# An antibody Fv against a putative lumazine-binding protein

The target is a putative lumazine-binding protein from Hyphomicrobiales.

Target sequence (residues named without a prefix): MSQLSAATQEDLVLDVIGGYLKGLREGDKSILSDVFLEDAKVMHLSFSDEKFAISGVPELLELIDDLHKQYDYVEEIHSEPIVAVSGPVASVHVPFVVKLGSAEVKGTDVFALIKVADKWKIANKLYGM

Starting Fv (heavy chain H: and light chain L:, each numbered sequentially): VH: QVQLVQSGAEVKKPGASVKVSCETSGYKFTVSIISWVRQAPGHGLEWMGWIIHLYNGANYAQKLQGRVTMTTDTSTSTAYMELRSLRSDDTAVYYCARNAKGRESFDYWGQGTLVTVSS VL: DIQMTQSPSSVSASVGDRVTITCRASQGINNKLAWFQHKPGKAPKLLIYAADKLESGVPSRFSGSGSGTDFTLTISSLQPEDFATYYCQQYYSSRRTFGQGTRLEIK

In silico complex, binder last:
């Protein structure tokens, strides 16, 4: 956990979040599968009926594929992430803008990460608008 | 086959609200933008706004900001448009339309819903 | 918001005529321009997207051209079913806008 190299643990955590952003932008399911734990969860409260929603990596990959079929441009942009690292666990709290073609949607991501086999992985993505 | 089926005609008094529904089928509702467009008698088409279920994203025409709310219900694949504080000049045919796959123009439209606002 | 201005407001024409309708945007919108046909009692119908691309099932007598701010819809040989109102619409901005419409009437 105190593995120090040319990069800090915060930098390594942000690299994993960068992989998420790249995978989303490119529709690259291989990158997305690499940055998430296999059993990771994506969670949010649906605003239309206020039901809590939980999905896994397969559902996230399907969503990303659907977005790239629907739109000629898909990107999530982060600003001023707040990163905290404590041993093998980390969090990233970050405002986002998602671009779907010319449309923009704003919200906030909260990522929970864990270090497994000396690699940071996203265990949970909680988001809201 | 893609379909958008709207609720029936409505007659309202000034000051009331109206909520028009647009039930969709034949495509992935949750990731597609639905726009609302109206046409008053003797006038052209007026874009009112759009809604997407994903992220509960929405954007409204500037002149309608504060009077319009668009929502979705994924259990019925239905979009809703609610217009409040109705005036006689809100009398129009209201349409829903979806963004085409791979582009952002409107390829499928609902049949239209006449809303009449009269005292 | 981006203002879309159509010209002319109406045109009288005969079957077989060539008809041209123009649309001007208040700012550059690249090729993010669609043309719609609207007949009374029916929903609008998409004709052209991306300024010059013909929607599937639309007759080849319809064509579009232009980019930036100036756009044109052309009907090369008018048919009886083409009498309608035509609208341009920009989708460059998240807030879409329509032109005011051009009514095509039988002479």
């Amino acid at each position: 956990m105190s593995q120090l190299s040319a990069a800090t643990q915060e930098d390594l955590v942000l690299d994993v979040i960068g992989g998420y952003l790249k995978g989303l932008r490119e529709g690259d399911k291989s990158i997305l599968s690499d940055v998430f734990l296999e059993d990771a969860k994506v969670m949010h409260l649906s605003f239309s009926d206020e039901k809590f929603a939980i999905s896994g990596v397969p559902e996230l990959l399907e969503l990303i594929d659907d977005l790239h079929k629907q739109y000629d441009y898909v990107e999530e942009i982060h600003s001023e992430p707040i990163v905290a690292v404590s041993g093998p666990v980390a969090s990233v709290h970050v405002p986002f803008v998602v671009k779907l073609g010319s449309a923009e949607v704003k919200g906030t991501d909260v990522f929970a990460l864990i270090k497994v086999a000396d690699k940071w992985k996203i265990a949970n993505k909680l988001y809201g608008m | 086959q893609v379909q958008l089926v709207q609720s029936g005609a409505e007659v309202k008094k000034p000051g009331a609200s109206v909520k028009v529904s647009c039930e969709t089928s034949g495509y992935k509702f949750t990731v597609s933008i639905i726009s609302w467009v109206r046409q008053a008698p003797g006038h052209g088409l007026e874009w009112m706004g759009w809604i997407i279920h994903l992220y509960n994203g929405a954007n409204y025409a500037q002149k309608l900001q504060g009077r319009v709310t668009m929502t979705t219900d994924t259990s019925t694949s239905t979009a809703y448009m609610e217009l409040r504080s109705l005036r006689s000049d809100d009398t129009a045919v209201y349409y829903c339309a979806r963004n085409a796959k791979g582009r952002e123009s409107f390829d499928y439209w609902g049949q239209g819903t006449l809303v009449t606002v009269s005292s | 918001d981006i203002q879309m201005t159509q010209s002319p407001s109406s045109v009288s024409a005969s079957v077989g005529d060539r008809v041209t309708i123009t649309c001007r945007a208040s700012q550059g919108i690249n090729n993010k321009l669609a043309w719609f046909q609207h007949k009374p009692g029916k929903a609008p119908k998409l004709l052209i997207y991306a300024a010059d691309k013909l929607e599937s099932g639309v007759p080849s007598r319809f064509s579009g051209s232009g980019s930036g701010t100036d756009f044109t819809l052309t009907i090369s040989s008018l048919q009886p079913e083409d009498f309608a109102t035509y609208y341009c619409q920009q989708y460059y901005s998240s807030r879409r806008t329509f032109g005011q419409g051009t009514r095509l009437e039988i002479k």

Every structure and outcome here is a computed prediction about the interface, not a measurement.

## CDR-H1 and the target helix

Round 1 makes H:Ser32Arg, and the takeaway is that predicted binding deteriorates sharply. The serine only grazes Gln70 and Tyr71. Arginine lies against Gln70 and hydrogen-bonds to it, but neighbouring H:Ile33 loses its packing on Tyr71. The long side chain probably needs more room than this spot offers, and the starting design remains the current lead.

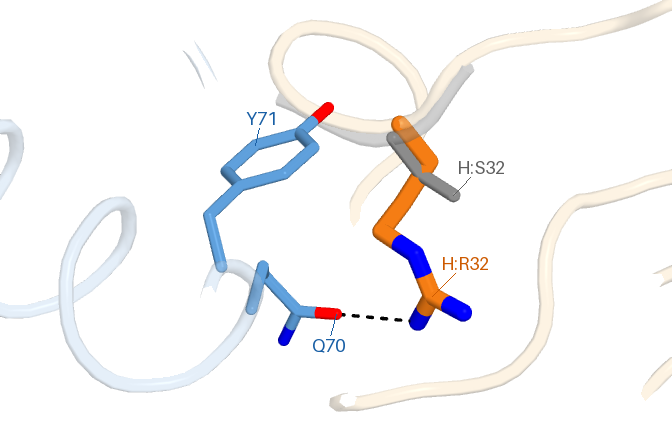
H:Ser32Arg beside Gln70 and Tyr71, with the old side chain gray, the new one orange and target residues blue. Here and below, any dashes link polar atoms that lie close in one sampled model; some don't hold up in repeat predictions, and the text doesn't count them.

Round 2 pairs H:Lys28Arg with L:Tyr92Glu, and the variant shows a loss in computed affinity. Lysine forms salt bridges with Glu62 and Asp66, whereas arginine keeps only Asp66, and H:Val31 also slips off that aspartate. Position L:92 skims Ser102 either way. The visible losses lie in CDR-H1, though neither mutation is isolated.

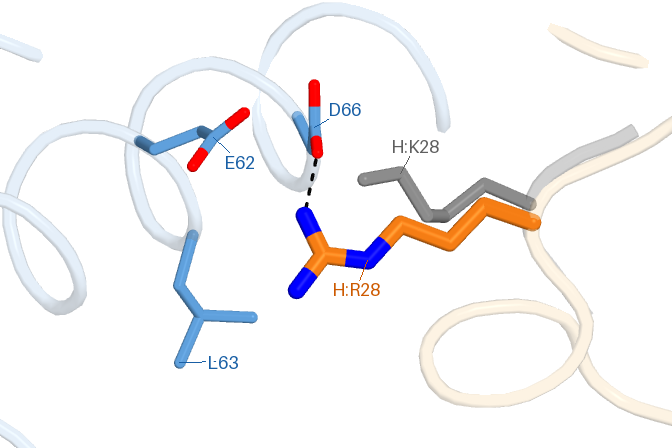
H:Lys28Arg with the target's Glu62, Leu63 and Asp66.

In round 3, the modelled grip of the H:Ser32His and H:Asn99Asp variant loosens. Histidine gains packing and a hydrogen bond at Gln70, and H:99 goes from a faint touch to a backbone hydrogen bond with the same residue. These gains do not explain the loss; bulk at H:32 or the new negative charge may be costly.

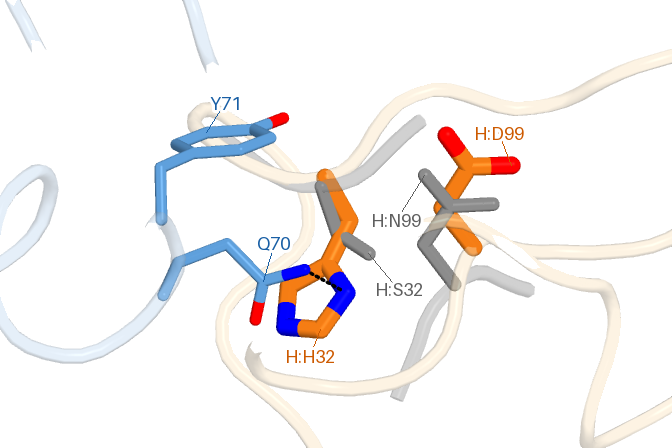
H:Ser32His and H:Asn99Asp near the target's Gln70 and Tyr71.

In round 4, H:Ser32Gly with H:Arg103Gln is predicted to make the binder neither tighter nor looser than the current lead. Both positions give up a glancing contact with Gln70, which suggests those contacts matter little. Elsewhere, H:His53 and H:Leu54 settle against Phe47. The mutations are not kept.

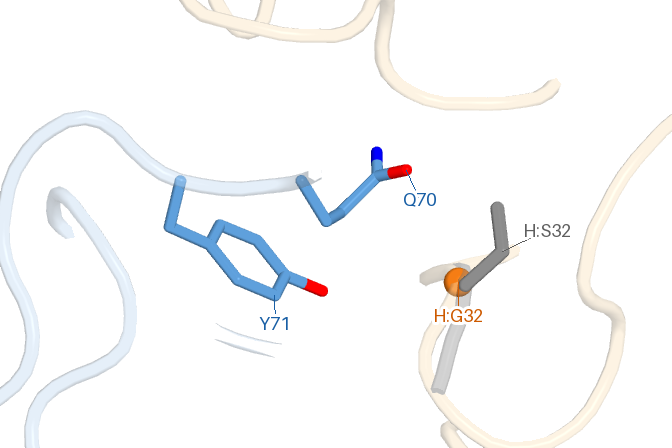
H:Ser32Gly with the target's Gln70 and Tyr71.

## CDR-L3, CDR-H3 and the end of the helix

After L:Tyr92Phe in round 5, the binder is expected to hold on about as tightly as the current lead, which stays in place. The ring merely brushes Ser102 with or without its hydroxyl, as one might expect of a peripheral position. H:His53 and H:Leu54 again pick up Phe47 without evident benefit.

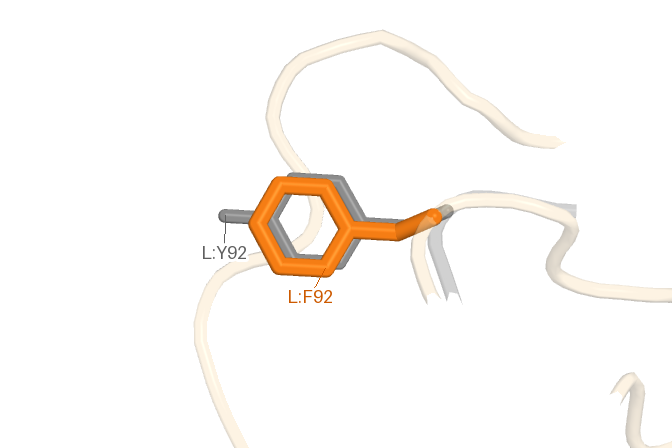
L:Tyr92Phe, with no target residue close enough to be drawn.

Round 6 makes H:Gly102Arg, and here the takeaway is that predicted binding improves. Glycine offers only a backbone-to-backbone hydrogen bond with Gln70. Arginine keeps it, adds hydrogen bonds to the backbones of His68 and Tyr71, and lies along Lys69, Tyr71 and Asp72. The end of a helix typically exposes carbonyl oxygens, so a long, positive hydrogen-bond donor plausibly suits this site. This variant becomes the current lead.

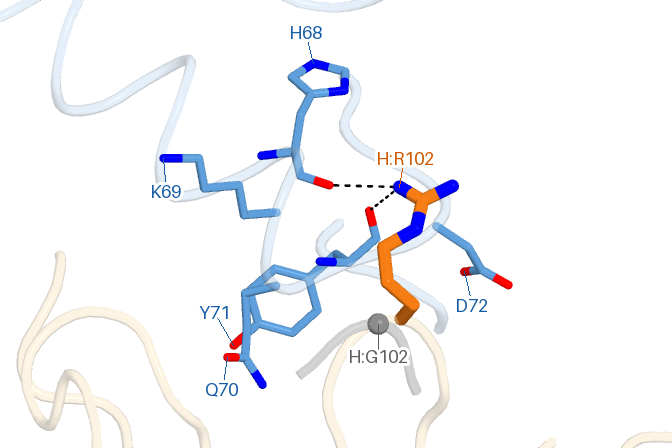
H:Gly102Arg with the target stretch from His68 to Asp72.

Round 7 combines H:Ser32Thr with L:Tyr91Val, and the variant shows a gain in computed affinity. Threonine turns serine's faint contact into packing and a hydrogen bond with Gln70, perhaps fitting where arginine and histidine are too bulky. Valine preserves the backbone hydrogen bond from L:91 to Ser102.

Along the target strand, H:Trp50 now meets Glu104, while L:Ser94 rests on Ala103 and bonds to the Glu104 backbone. The binder's own H:Glu104 loses its packing on Ser102. Neither mutation can claim the gain alone, and both pass into the current lead.

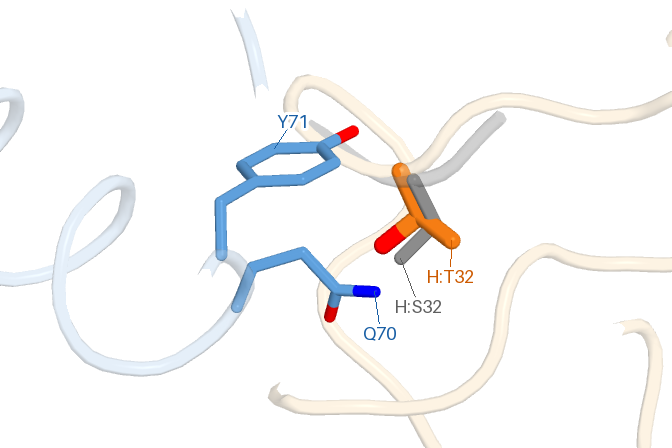
H:Ser32Thr beside the target's Gln70 and Tyr71.

## CDR-H2 and CDR-H3 across the strands and loops

In round 8, the predicted grip of the H:Tyr55Val and H:Glu104Ser variant loosens greatly. Tyrosine spans a largely hydrophobic patch of Val98, Val105, Tyr127 and Met129, of which valine reaches only Val105. Serine at H:104 removes a negative charge near Asp72 and still bonds to Ser102, but gives up Gly101 and the Ser102 backbone. L:Ser94 also loses its packing, while H:Leu54 gains a backbone hydrogen bond to Tyr127. Uncovering the patch is a likely contributor.

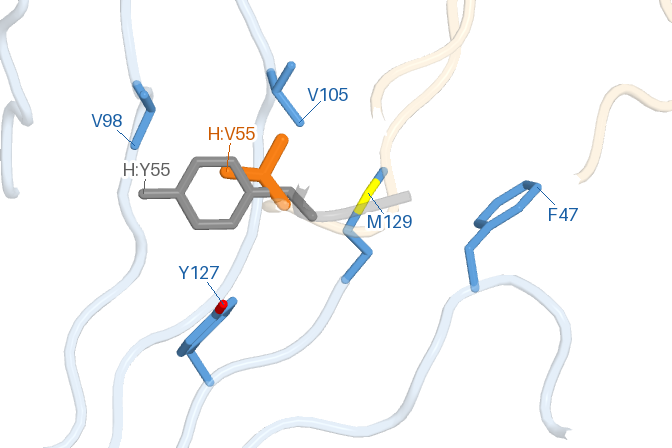
H:Tyr55Val among the target's Phe47, Val98, Val105, Tyr127 and Met129.

In round 9, H:Asn56Asp with H:Arg102Lys is expected to leave the binder neither tighter nor looser. Aspartate keeps asparagine's contact with Phe47, adds Ser46, and hydrogen-bonds to the Phe47 and Ser48 backbones and the Ser48 side chain. Framework H:Thr72 gains a bond to Ser48, but H:Asp73 comes near the like-charged Asp49. Lysine retains His68, Lys69 and Gln70 while releasing Tyr71 and Asp72. Gains and losses may cancel, and the current lead is unchanged.

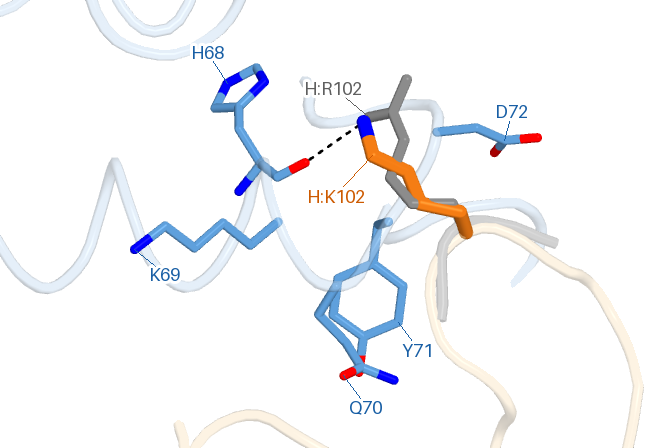
H:Arg102Lys alongside target residues His68 to Asp72.

After H:Arg102Tyr in round 10, the binder is predicted to hold on more loosely than the current lead. The ring packs along Lys69 through Asp72 and keeps the bonds to His68 and Gln70, but the bond to the Tyr71 backbone disappears, as does the one from H:Thr32 to Gln70. Packing apparently cannot replace arginine's charge and hydrogen bonding.

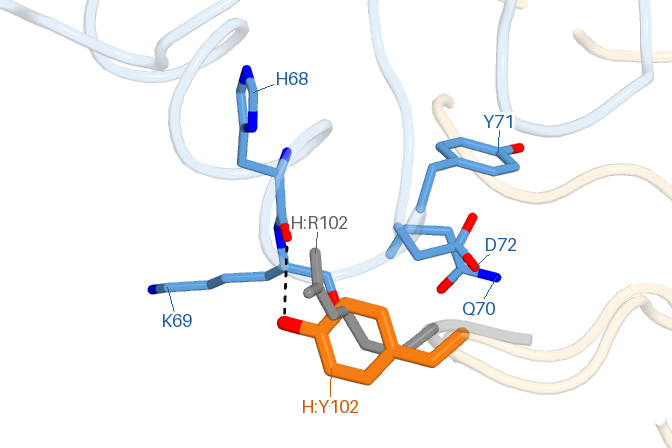
H:Arg102Tyr with the target's His68, Lys69, Gln70, Tyr71 and Asp72.

## CDR-H1 at Tyr71 and Asp66

For H:Ile33Thr in round 11, the upshot is that modelled binding deteriorates. The backbone hydrogen bond to Tyr71 survives, but the smaller, more polar side chain no longer leans on that tyrosine, and H:Glu104 loses its bond to the Ser102 backbone. As in round 1, hydrophobic contact with Tyr71 seems worth protecting.

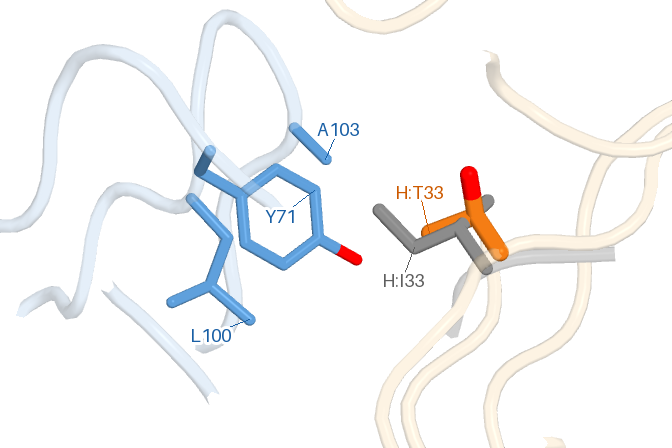
H:Ile33Thr near the target's Tyr71, Leu100 and Ala103.

Round 12 brings H:Lys28Glu with H:His53Ile, and the variant shows a large loss in computed affinity. The salt bridge with Asp66 becomes a meeting of like charges, and isoleucine abandons histidine's contact with Phe47. H:Thr32 and H:Ile33 lose their hydrogen bonds and H:Trp50 leaves the target's Glu104, although H:Ile52 gains Ala103 and Val105. Repulsion may unseat CDR-H1, but the two mutations cannot be separated.

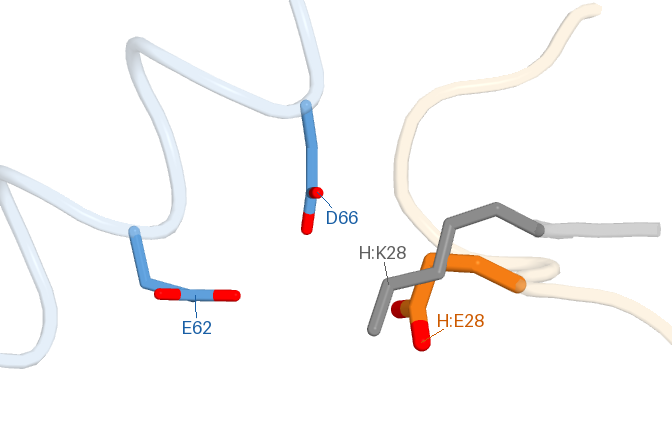
H:Lys28Glu with the target's Glu62 and Asp66.

## The hydrophobic patch and the Ser102 loop

In round 13, the modelled grip of the H:Tyr55Ile variant loosens drastically. Isoleucine still touches Val98, Val105 and Tyr127 but misses Met129, and the H:Thr32 hydrogen bond to Gln70 is lost. This mutation stands alone, so it isolates the position. Hydrophobicity appears insufficient without tyrosine's reach and broad ring.

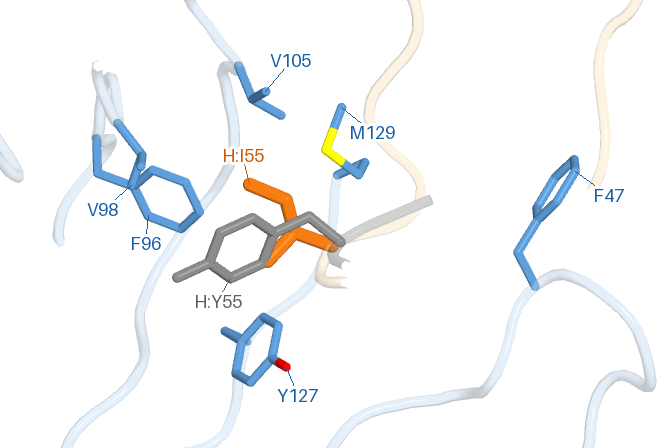
H:Tyr55Ile among the target's Phe47, Phe96, Val98, Val105, Tyr127 and Met129.

In round 14, H:Leu54Glu with L:Tyr92Asn is predicted to make the binder no tighter or looser than the current lead, and the pair is not kept. Glutamate stays on Leu63 and trades leucine's contacts with Phe47 and Leu67 for a hydrogen bond to Tyr127, possibly an even exchange. H:Tyr55 picks up Leu67 and releases Met129, so that methionine contact alone is unlikely to explain round 13. L:92 remains marginal to Ser102.

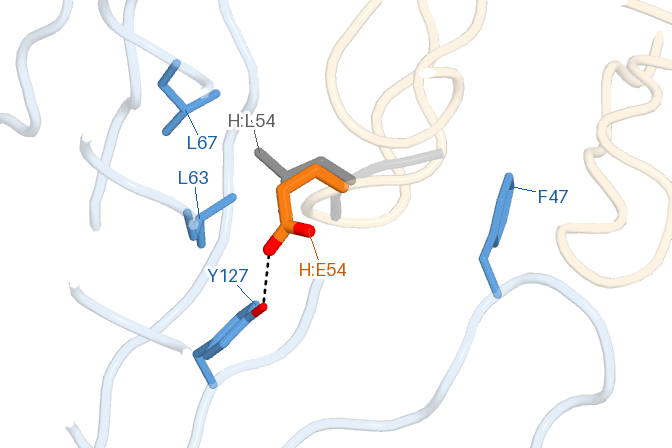
H:Leu54Glu with the target's Phe47, Leu63, Leu67 and Tyr127.

After H:Thr32Ser and H:Glu104Asp in round 15, the binder is expected to hold on about as tightly as the current lead, which stands. Serine falls back to grazing Gln70 and Tyr71. Aspartate reproduces glutamate's contacts, including the nearness to Asp72, and adds packing on Ser102. Either that compensates, or threonine contributes less than its contacts suggest.

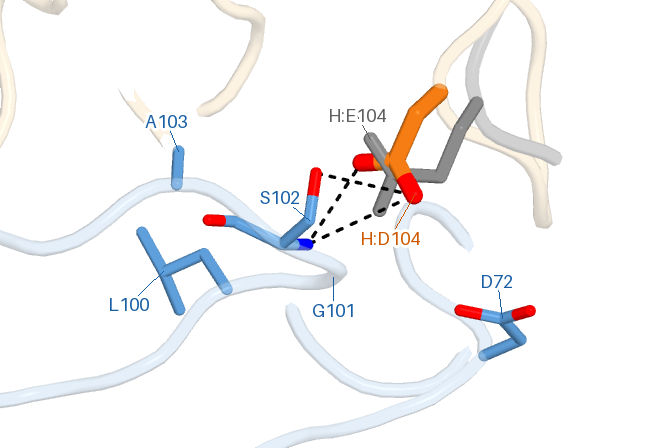
H:Glu104Asp beside the target's Asp72 and Leu100 to Ala103.

Round 16 joins H:Tyr55Ile with H:Lys101Gln, and the takeaway is that predicted binding deteriorates. Isoleucine again covers less of the patch, while H:101 only skirts Lys69 and Gln70 before and after. The loss is milder than with H:Tyr55Ile alone, hinting that glutamine helps, though the contacts do not show how.

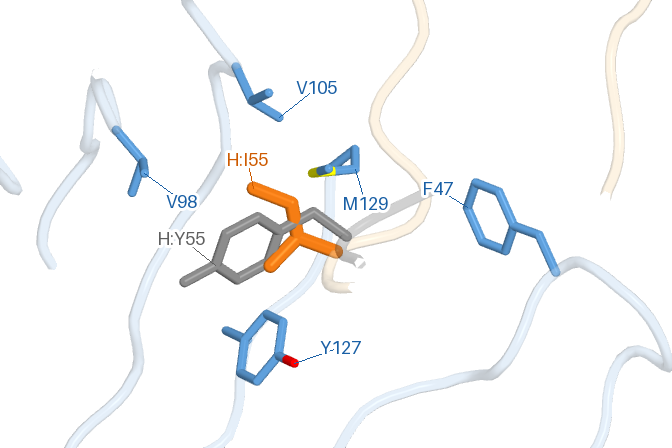
H:Tyr55Ile with the target's Phe47, Val98, Val105, Tyr127 and Met129.

## The whole interface

The best design is the one from round 7, carrying H:Ser32Thr, H:Gly102Arg and L:Tyr91Val. Its predicted binding is far better than that of the starting Fv, and its interface is modelled with confidence.

Final Fv: VH: QVQLVQSGAEVKKPGASVKVSCETSGYKFTVTIISWVRQAPGHGLEWMGWIIHLYNGANYAQKLQGRVTMTTDTSTSTAYMELRSLRSDDTAVYYCARNAKRRESFDYWGQGTLVTVSS VL: DIQMTQSPSSVSASVGDRVTITCRASQGINNKLAWFQHKPGKAPKLLIYAADKLESGVPSRFSGSGSGTDFTLTISSLQPEDFATYYCQQVYSSRRTFGQGTRLEIK

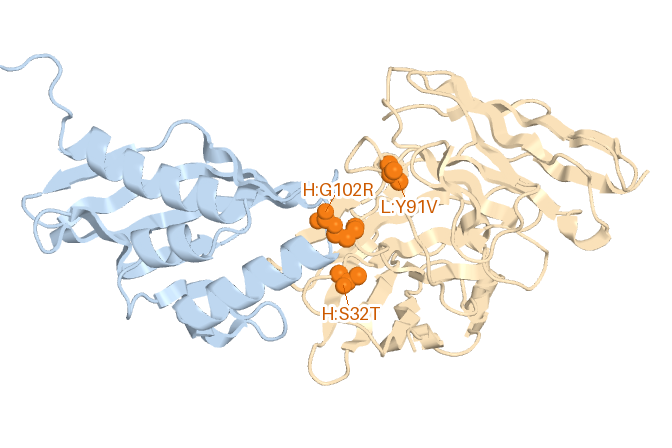
The final complex, with the target pale blue, the binder pale orange and side chains that differ from the start as orange spheres.

Against this target, the predictions most clearly favor a large aromatic side chain, tyrosine, at H:55 over the hydrophobic patch, isoleucine at H:33 against Tyr71, and arginine at H:102 to hydrogen-bond the backbone where the helix ends. From paired mutations, they also favor lysine at H:28 opposite Asp66 and a small residue at H:32, with threonine there improving the design alongside valine at L:91. Either acid appears acceptable at H:104 beside Ser102, while H:54, H:56 and L:92 show some tolerance.

The predictions disfavor shorter aliphatic side chains at H:55, threonine at H:33, tyrosine in place of H:Arg102, bulk at H:32 and probably negative charge at H:28. A new hydrogen bond is no guarantee of a predicted gain, particularly when it comes with the loss of a neighbour's packing.